# Tuning a minibinder against a cupin barrel protein

The starting design is an 85-residue minibinder with three helices, set against a Cupin 2 conserved barrel domain protein. All structures and all gains or losses in binding described here are computed, and none has been checked by experiment.

Target sequence: MKISKLDDMFKGWFVGNFDPTLLKTNDVEVAVKSYKKGDYEEAHFHKIATEITVIVSGKVKMNGQTYVAGDIIVIEPNESTDFEALEESVNVVVKHPGANDDKYLVES

Starting binder sequence: NNNAPVTRADARLVRSSVRMMKSETRRFARTSKFSNAKKDARVMMRAVRAKERELERAMRNGASRKVVMDMLSEAMQQFDHRMAR

The binder's second helix lies along target residues Asp7 to Lys11, where Phe28 from its first helix also makes contact. The loop joining those helices reaches the target around Tyr35 and Asp39. The third helix crosses target Phe18, bringing the binder's C-terminus up to target Trp13.

## Where the helices meet the target's loops

The first mutant carries Asp40Val, in the binder's second helix. Asp40 rests against target Phe10 and Lys11 and hydrogen-bonds to the Lys11 backbone. The substitution ranks far worse than the starting design. The prediction cannot place this mutant reliably, so its contacts are unknown. Valine's side chain cannot form hydrogen bonds, which may explain the drop.

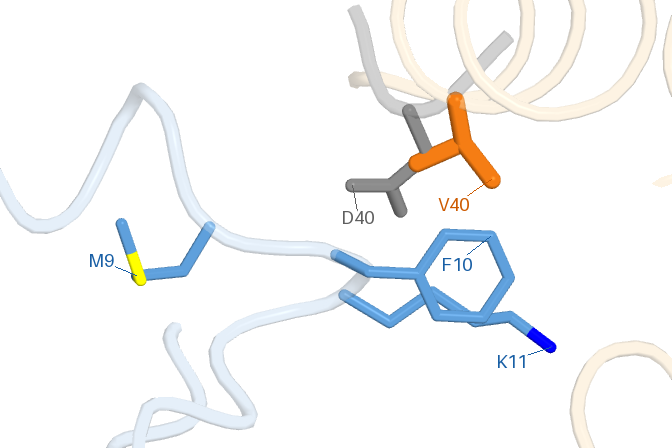
Asp40Val, with the old side chain in gray, the new one in orange, and target Met9, Phe10 and Lys11 in blue. The close-ups each come from a single predicted structure, whose polar contacts are dashed; the text counts only contacts that most of the models share.

Asp40Phe replaces the same aspartate, beside target Phe10 and Lys11, with an aromatic ring. It is computed to be strongly unfavorable. Again no trustworthy binding arrangement emerges. Since small and large hydrophobic side chains fare alike, the missing polar group is a likelier cause than size.

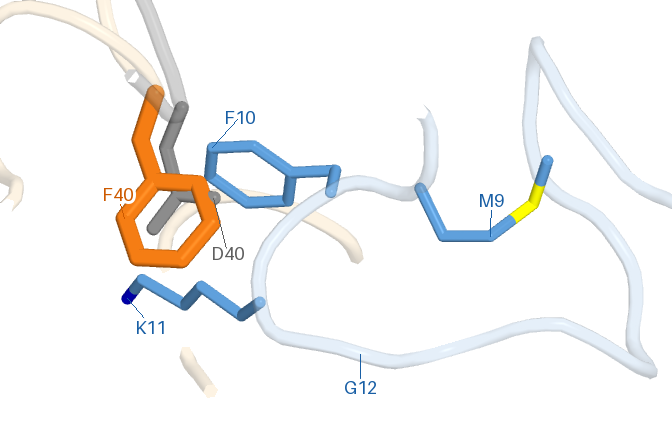
Asp40Phe beside target Met9, Phe10, Lys11 and Gly12.

In the third helix, Gln77Ser shortens a side chain that only grazes target Asn100. The mutant ranks about level with the start. Serine hydrogen-bonds to Asn100, but binder His81 loses contact with target Phe18, and binder Arg82 with target Pro20, so the changes may cancel.

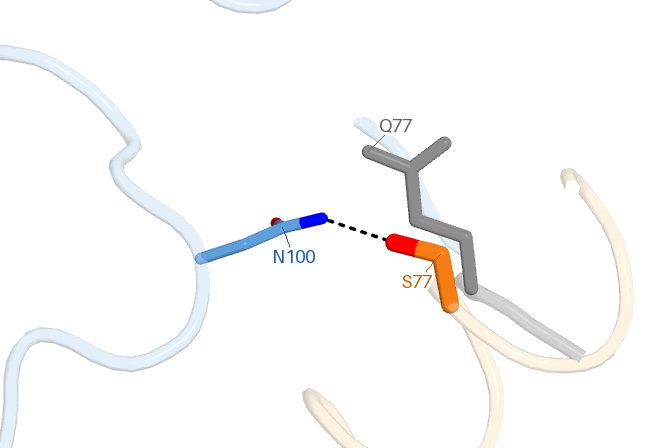
Gln77Ser next to target Asn100.

Gln78Met alters the neighboring residue, which leans on target Phe18. Predicted binding is essentially unchanged. Methionine keeps the Phe18 contact and reaches target Lys24, while binder Arg82 stops packing against target Asp19 and Pro20. A side chain of similar length seems able to do glutamine's job here.

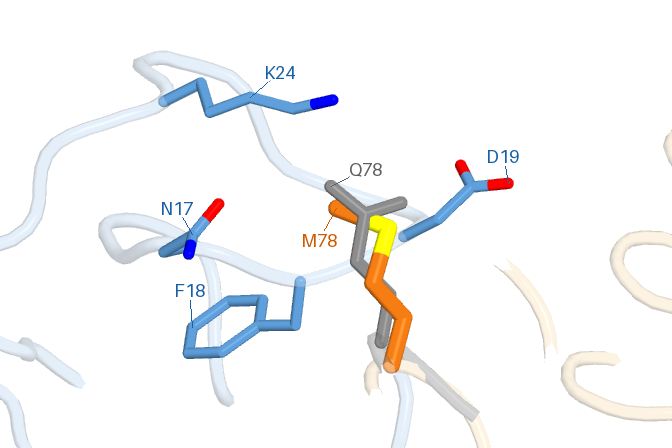
Gln78Met among target Asn17, Phe18, Asp19 and Lys24.

Val43Phe enlarges a second-helix residue nestled among target Asp8, Met9, Phe10 and Pro20. It comes out neither ahead nor behind in the prediction. The ring touches only Phe10 and Pro20, and binder Phe28 loses its hold on target Phe10 and Lys11. New salt bridges, from binder Lys39 to target Asp7 and binder Arg82 to target Asp19, may compensate.

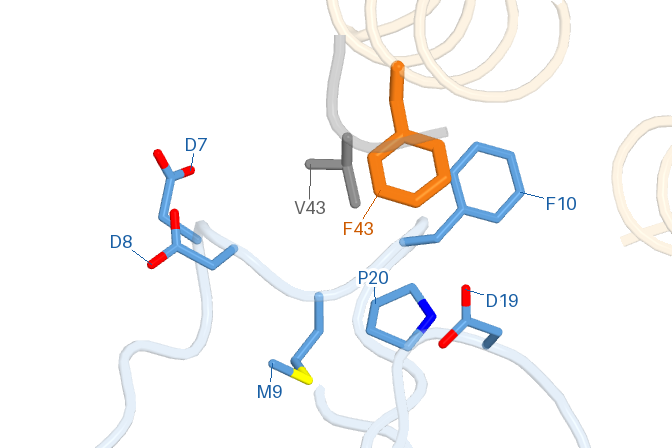
Val43Phe with target Asp7, Asp8, Met9, Phe10, Asp19 and Pro20.

Arg82Gln changes a third-helix arginine that lies across target Phe10, Phe18, Asp19 and Pro20 and hydrogen-bonds to the Asp19 backbone. The substitution is predicted to strengthen binding. Glutamine stays against both phenylalanines and bonds to the Pro20 backbone, and binder Met83 now reaches Phe10. A shorter, neutral side chain may suit this aromatic patch better. The mutant becomes the best design so far, and Gln82 is carried forward.

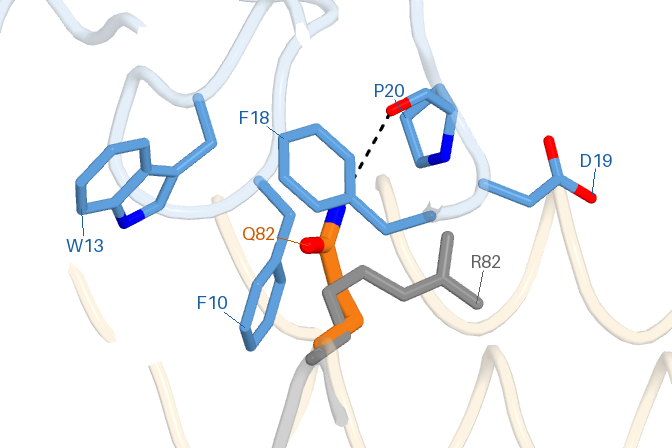
Arg82Gln with target Phe10, Trp13, Phe18, Asp19 and Pro20.

On that background, Gln77Asn trims the glutamine that brushes target Asn100. The ranking hardly moves. Asparagine makes no lasting contact with the target, although binder Gln82 picks up packing and a backbone hydrogen bond at target Asp19. The original touch was probably too light to matter.

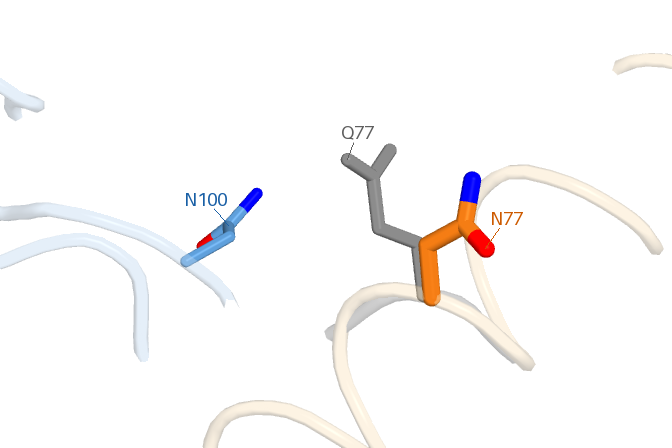
Gln77Asn near target Asn100.

Asp40Phe is now tried alongside Gln82, again replacing the aspartate that touches target Phe10 and bonds to the Lys11 backbone. It ranks worse than the best design so far. This time the ring can be placed, against Phe10 and Lys11, but the hydrogen bond is gone. So are the bonds from binder Asn36 and Lys39 to the backbones of target Ser34 and Met9. Packing apparently cannot replace these polar links.

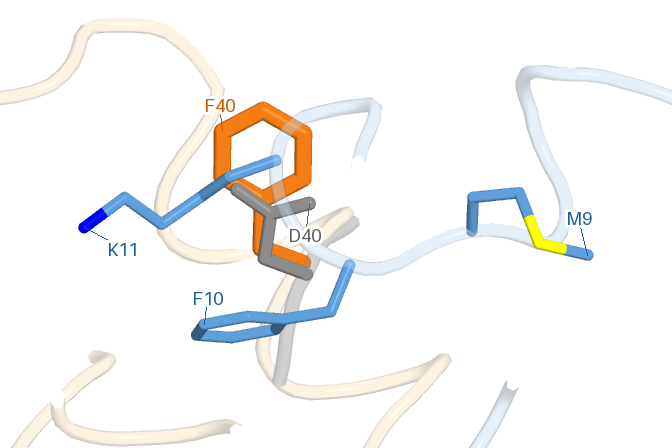
Asp40Phe alongside target Met9, Phe10 and Lys11.

## Charged side chains around the interface

Glu74Asp shortens a third-helix residue that forms a salt bridge with target Lys24. The computed effect is neutral. Aspartate no longer holds on to the target, and binder His81 trades its contacts with target Phe18 and Glu29 for a hydrogen bond to target Asp101. Either the salt bridge contributes little or rearrangements elsewhere cover its loss.

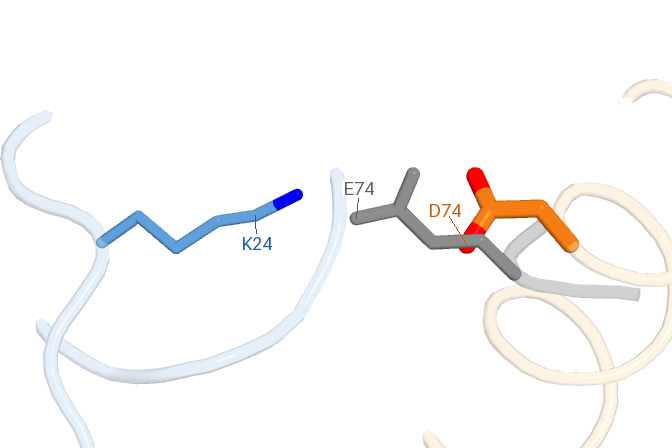
Glu74Asp and target Lys24.

Arg85Asp reverses the side-chain charge at the binder's C-terminus. Arg85 lies on target Trp13, pairs with Glu29 and makes hydrogen bonds with Lys11 and Ala99, while sitting close to the target's positive Lys95. The mutant comes out ahead in the prediction. Aspartate keeps the Trp13 contact, forms a salt bridge with Lys95 and bonds through its backbone to target Lys103. It now has a like charge nearby in Glu29, which suggests that satisfying Lys95 matters more. Asp85 joins Gln82 in the best design so far.

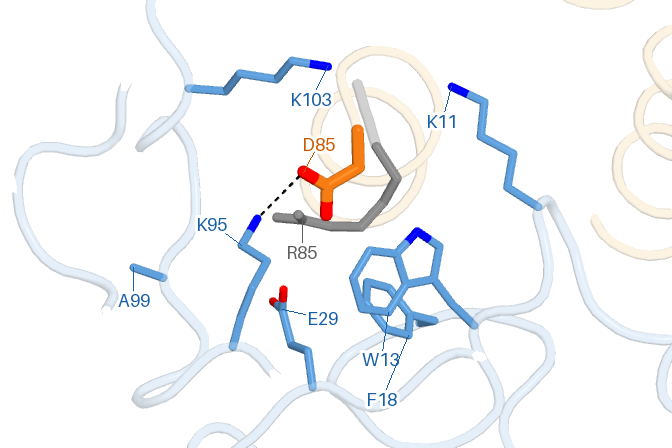
Arg85Asp with target Lys11, Trp13, Phe18, Glu29, Lys95, Ala99 and Lys103.

Lys39Glu reverses a charge in the second helix, where the lysine hydrogen-bonds to the backbone of target Met9. This substitution is expected to hurt. Glutamate finds no stable partner on the target. It cannot donate a hydrogen bond to a backbone carbonyl, and the target's nearby Asp7 and Asp8 probably repel it.

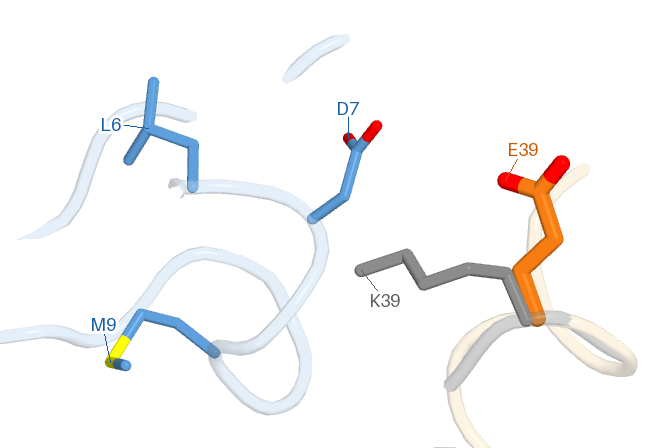
Lys39Glu near target Leu6, Asp7 and Met9.

## The binder's loop and second helix

Asn36Ser changes a loop residue that hydrogen-bonds to the backbone of target Ser34. The prediction puts it behind the best design so far. Serine makes no persistent contact, perhaps because it is too short to span the gap. Distant contacts shift too: binder Gln78 and His81 bond to the backbone of target Asn17, while binder Met83 leaves target Phe10.

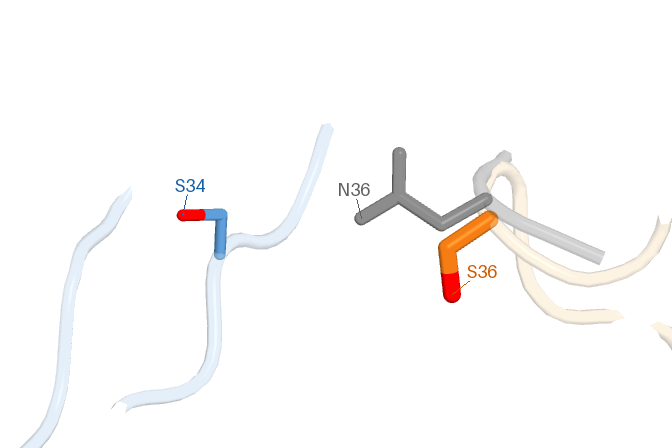
Asn36Ser beside target Ser34.

Met44Lys puts a charge on a second-helix residue that touches target Phe10. The mutant ranks about the same and is not kept. Lysine preserves that contact, presumably through its long hydrocarbon stem, and adds a hydrogen bond to the backbone of target Asp19. Binder Gln82 loses its bond to target Lys11 and its packing against Asp19, which may offset the gain.

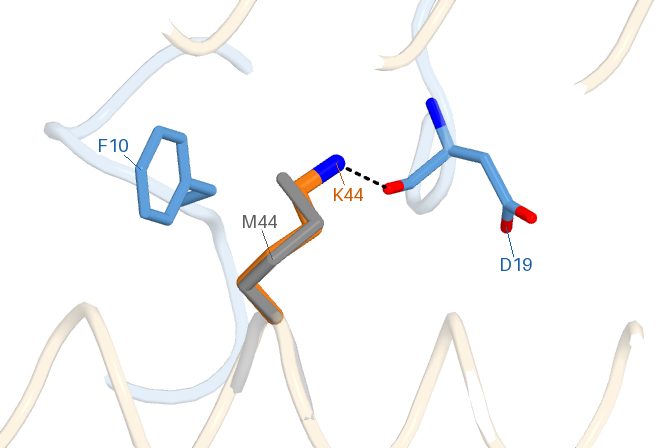
Met44Lys with target Phe10 and Asp19.

Back in the loop, Phe34Met replaces a ring that sits against target Tyr35, Asp39, Tyr40 and Glu41. The substitution is computed to be strongly favorable. Methionine touches the same residues except Tyr40 and gains no new partner, so the contacts do not explain the size of the effect. A flexible side chain may simply fit this surface with less strain. Met34 is carried forward with Gln82 and Asp85.

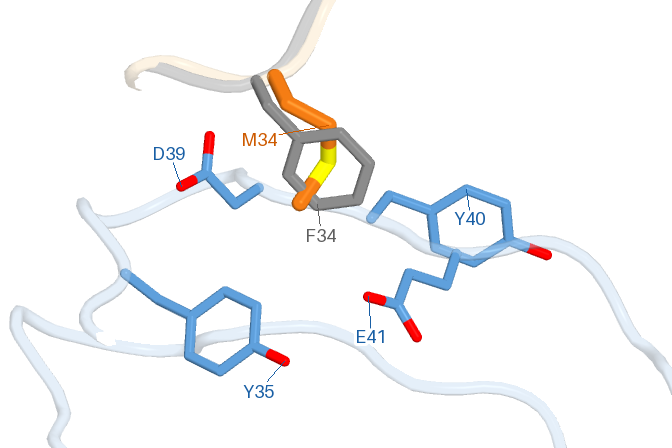
Phe34Met against target Tyr35, Asp39, Tyr40 and Glu41.

## Around target Phe10 and Phe18

Gln78Asp changes a third-helix glutamine that, in the best design so far, hydrogen-bonds to target Asn17 and lies against both Asn17 and Phe18. It is predicted to weaken binding. Aspartate exchanges those contacts for a salt bridge with target Lys24, and binder Met83 loses its contacts with target Phe10 and Lys11. Methionine kept the Phe18 contact and was tolerated in the starting design, so reaching that ring may be what counts.

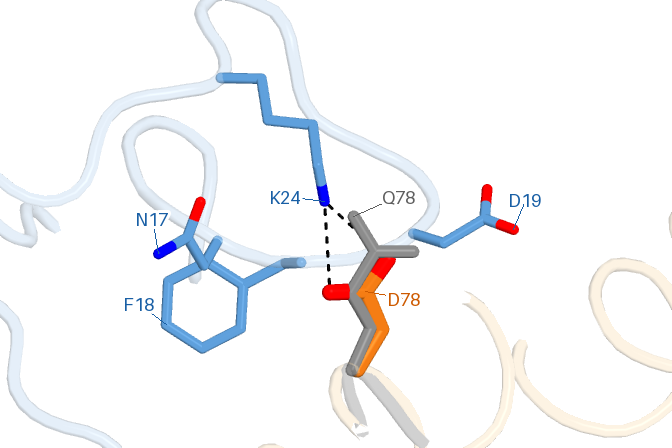
Gln78Asp among target Asn17, Phe18, Asp19 and Lys24.

Val43Lys places a long, charged side chain where valine fits against target Asp8, Met9, Phe10 and Pro20. The mutant falls far behind in the prediction. Lysine bonds to the backbones of target Asp7 and Met9 but gives up Pro20. Binder Lys39 loses its own bond to Met9, binder Arg46 its salt bridge with Asp8, and binder Phe28 its contact with Phe10. Phenylalanine was tolerated here, so the likely trouble is a charge that competes with its neighbors for partners.

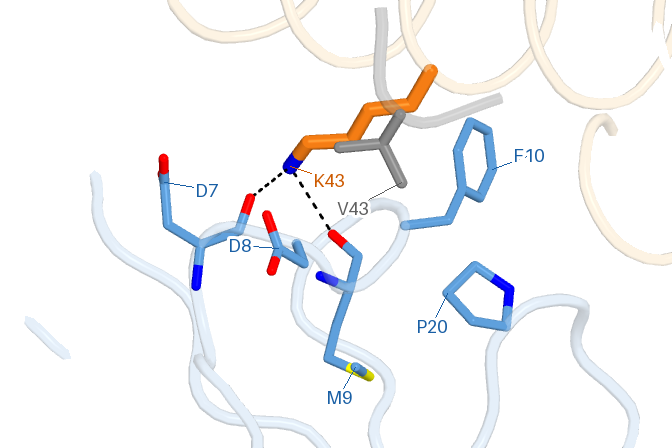
Val43Lys with target Asp7, Asp8, Met9, Phe10 and Pro20.

Gln77Met swaps a glutamine that by now rests against target Asn100 for a nonpolar residue of similar length. It is expected neither to help nor to hurt. Methionine makes the same contact, consistent with a position that asks little of its side chain, and glutamine stays.

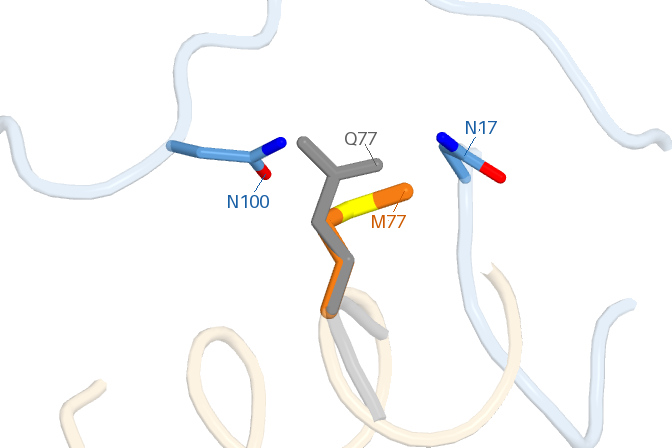
Gln77Met near target Asn17 and Asn100.

## The interface as a whole

The best design overall combines Phe34Met, Arg82Gln and Arg85Asp. It ranks far better than the starting design, and its interface is predicted with confidence.

Final binder sequence: NNNAPVTRADARLVRSSVRMMKSETRRFARTSKMSNAKKDARVMMRAVRAKERELERAMRNGASRKVVMDMLSEAMQQFDHQMAD

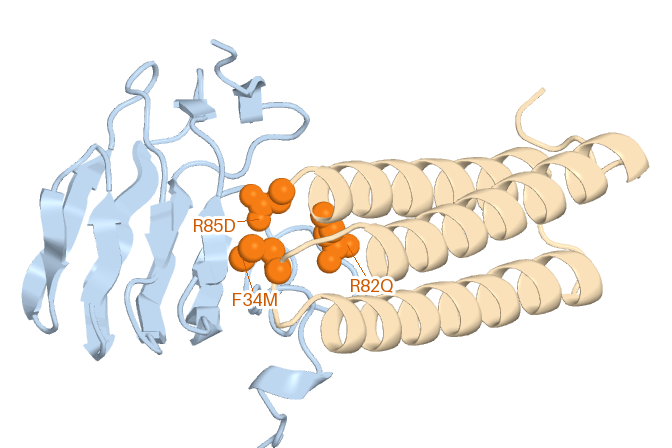
The final complex, with the target in pale blue, the binder in pale orange, and the substituted side chains Met34, Gln82 and Asp85 as orange spheres.

The predictions favor a binder that covers target Phe10 and Phe18 and surrounds that packing with hydrogen bonds to the target's backbone. On the binder, this means a nonpolar residue at position 43, either valine or phenylalanine, and neutral glutamine over arginine at 82. Position 78 appears to need enough length to reach target Phe18. Binder Asn36, Lys39 and Asp40 supply backbone bonds, and every replacement tried for them ranks lower.

Away from that patch, the predictions prefer methionine to phenylalanine at binder position 34 by a wide margin, and aspartate to arginine at 85, facing target Lys95. Binder positions 44, 74 and 77 tolerate the substitutions tried, with no computed gain.

The changes they disfavor are hydrophobic residues at binder position 40, lysine at 43, glutamate at 39, serine at 36 and aspartate at 78. A new salt bridge or hydrogen bond is not enough to improve predicted binding to this target, so weigh each against the contacts it displaces.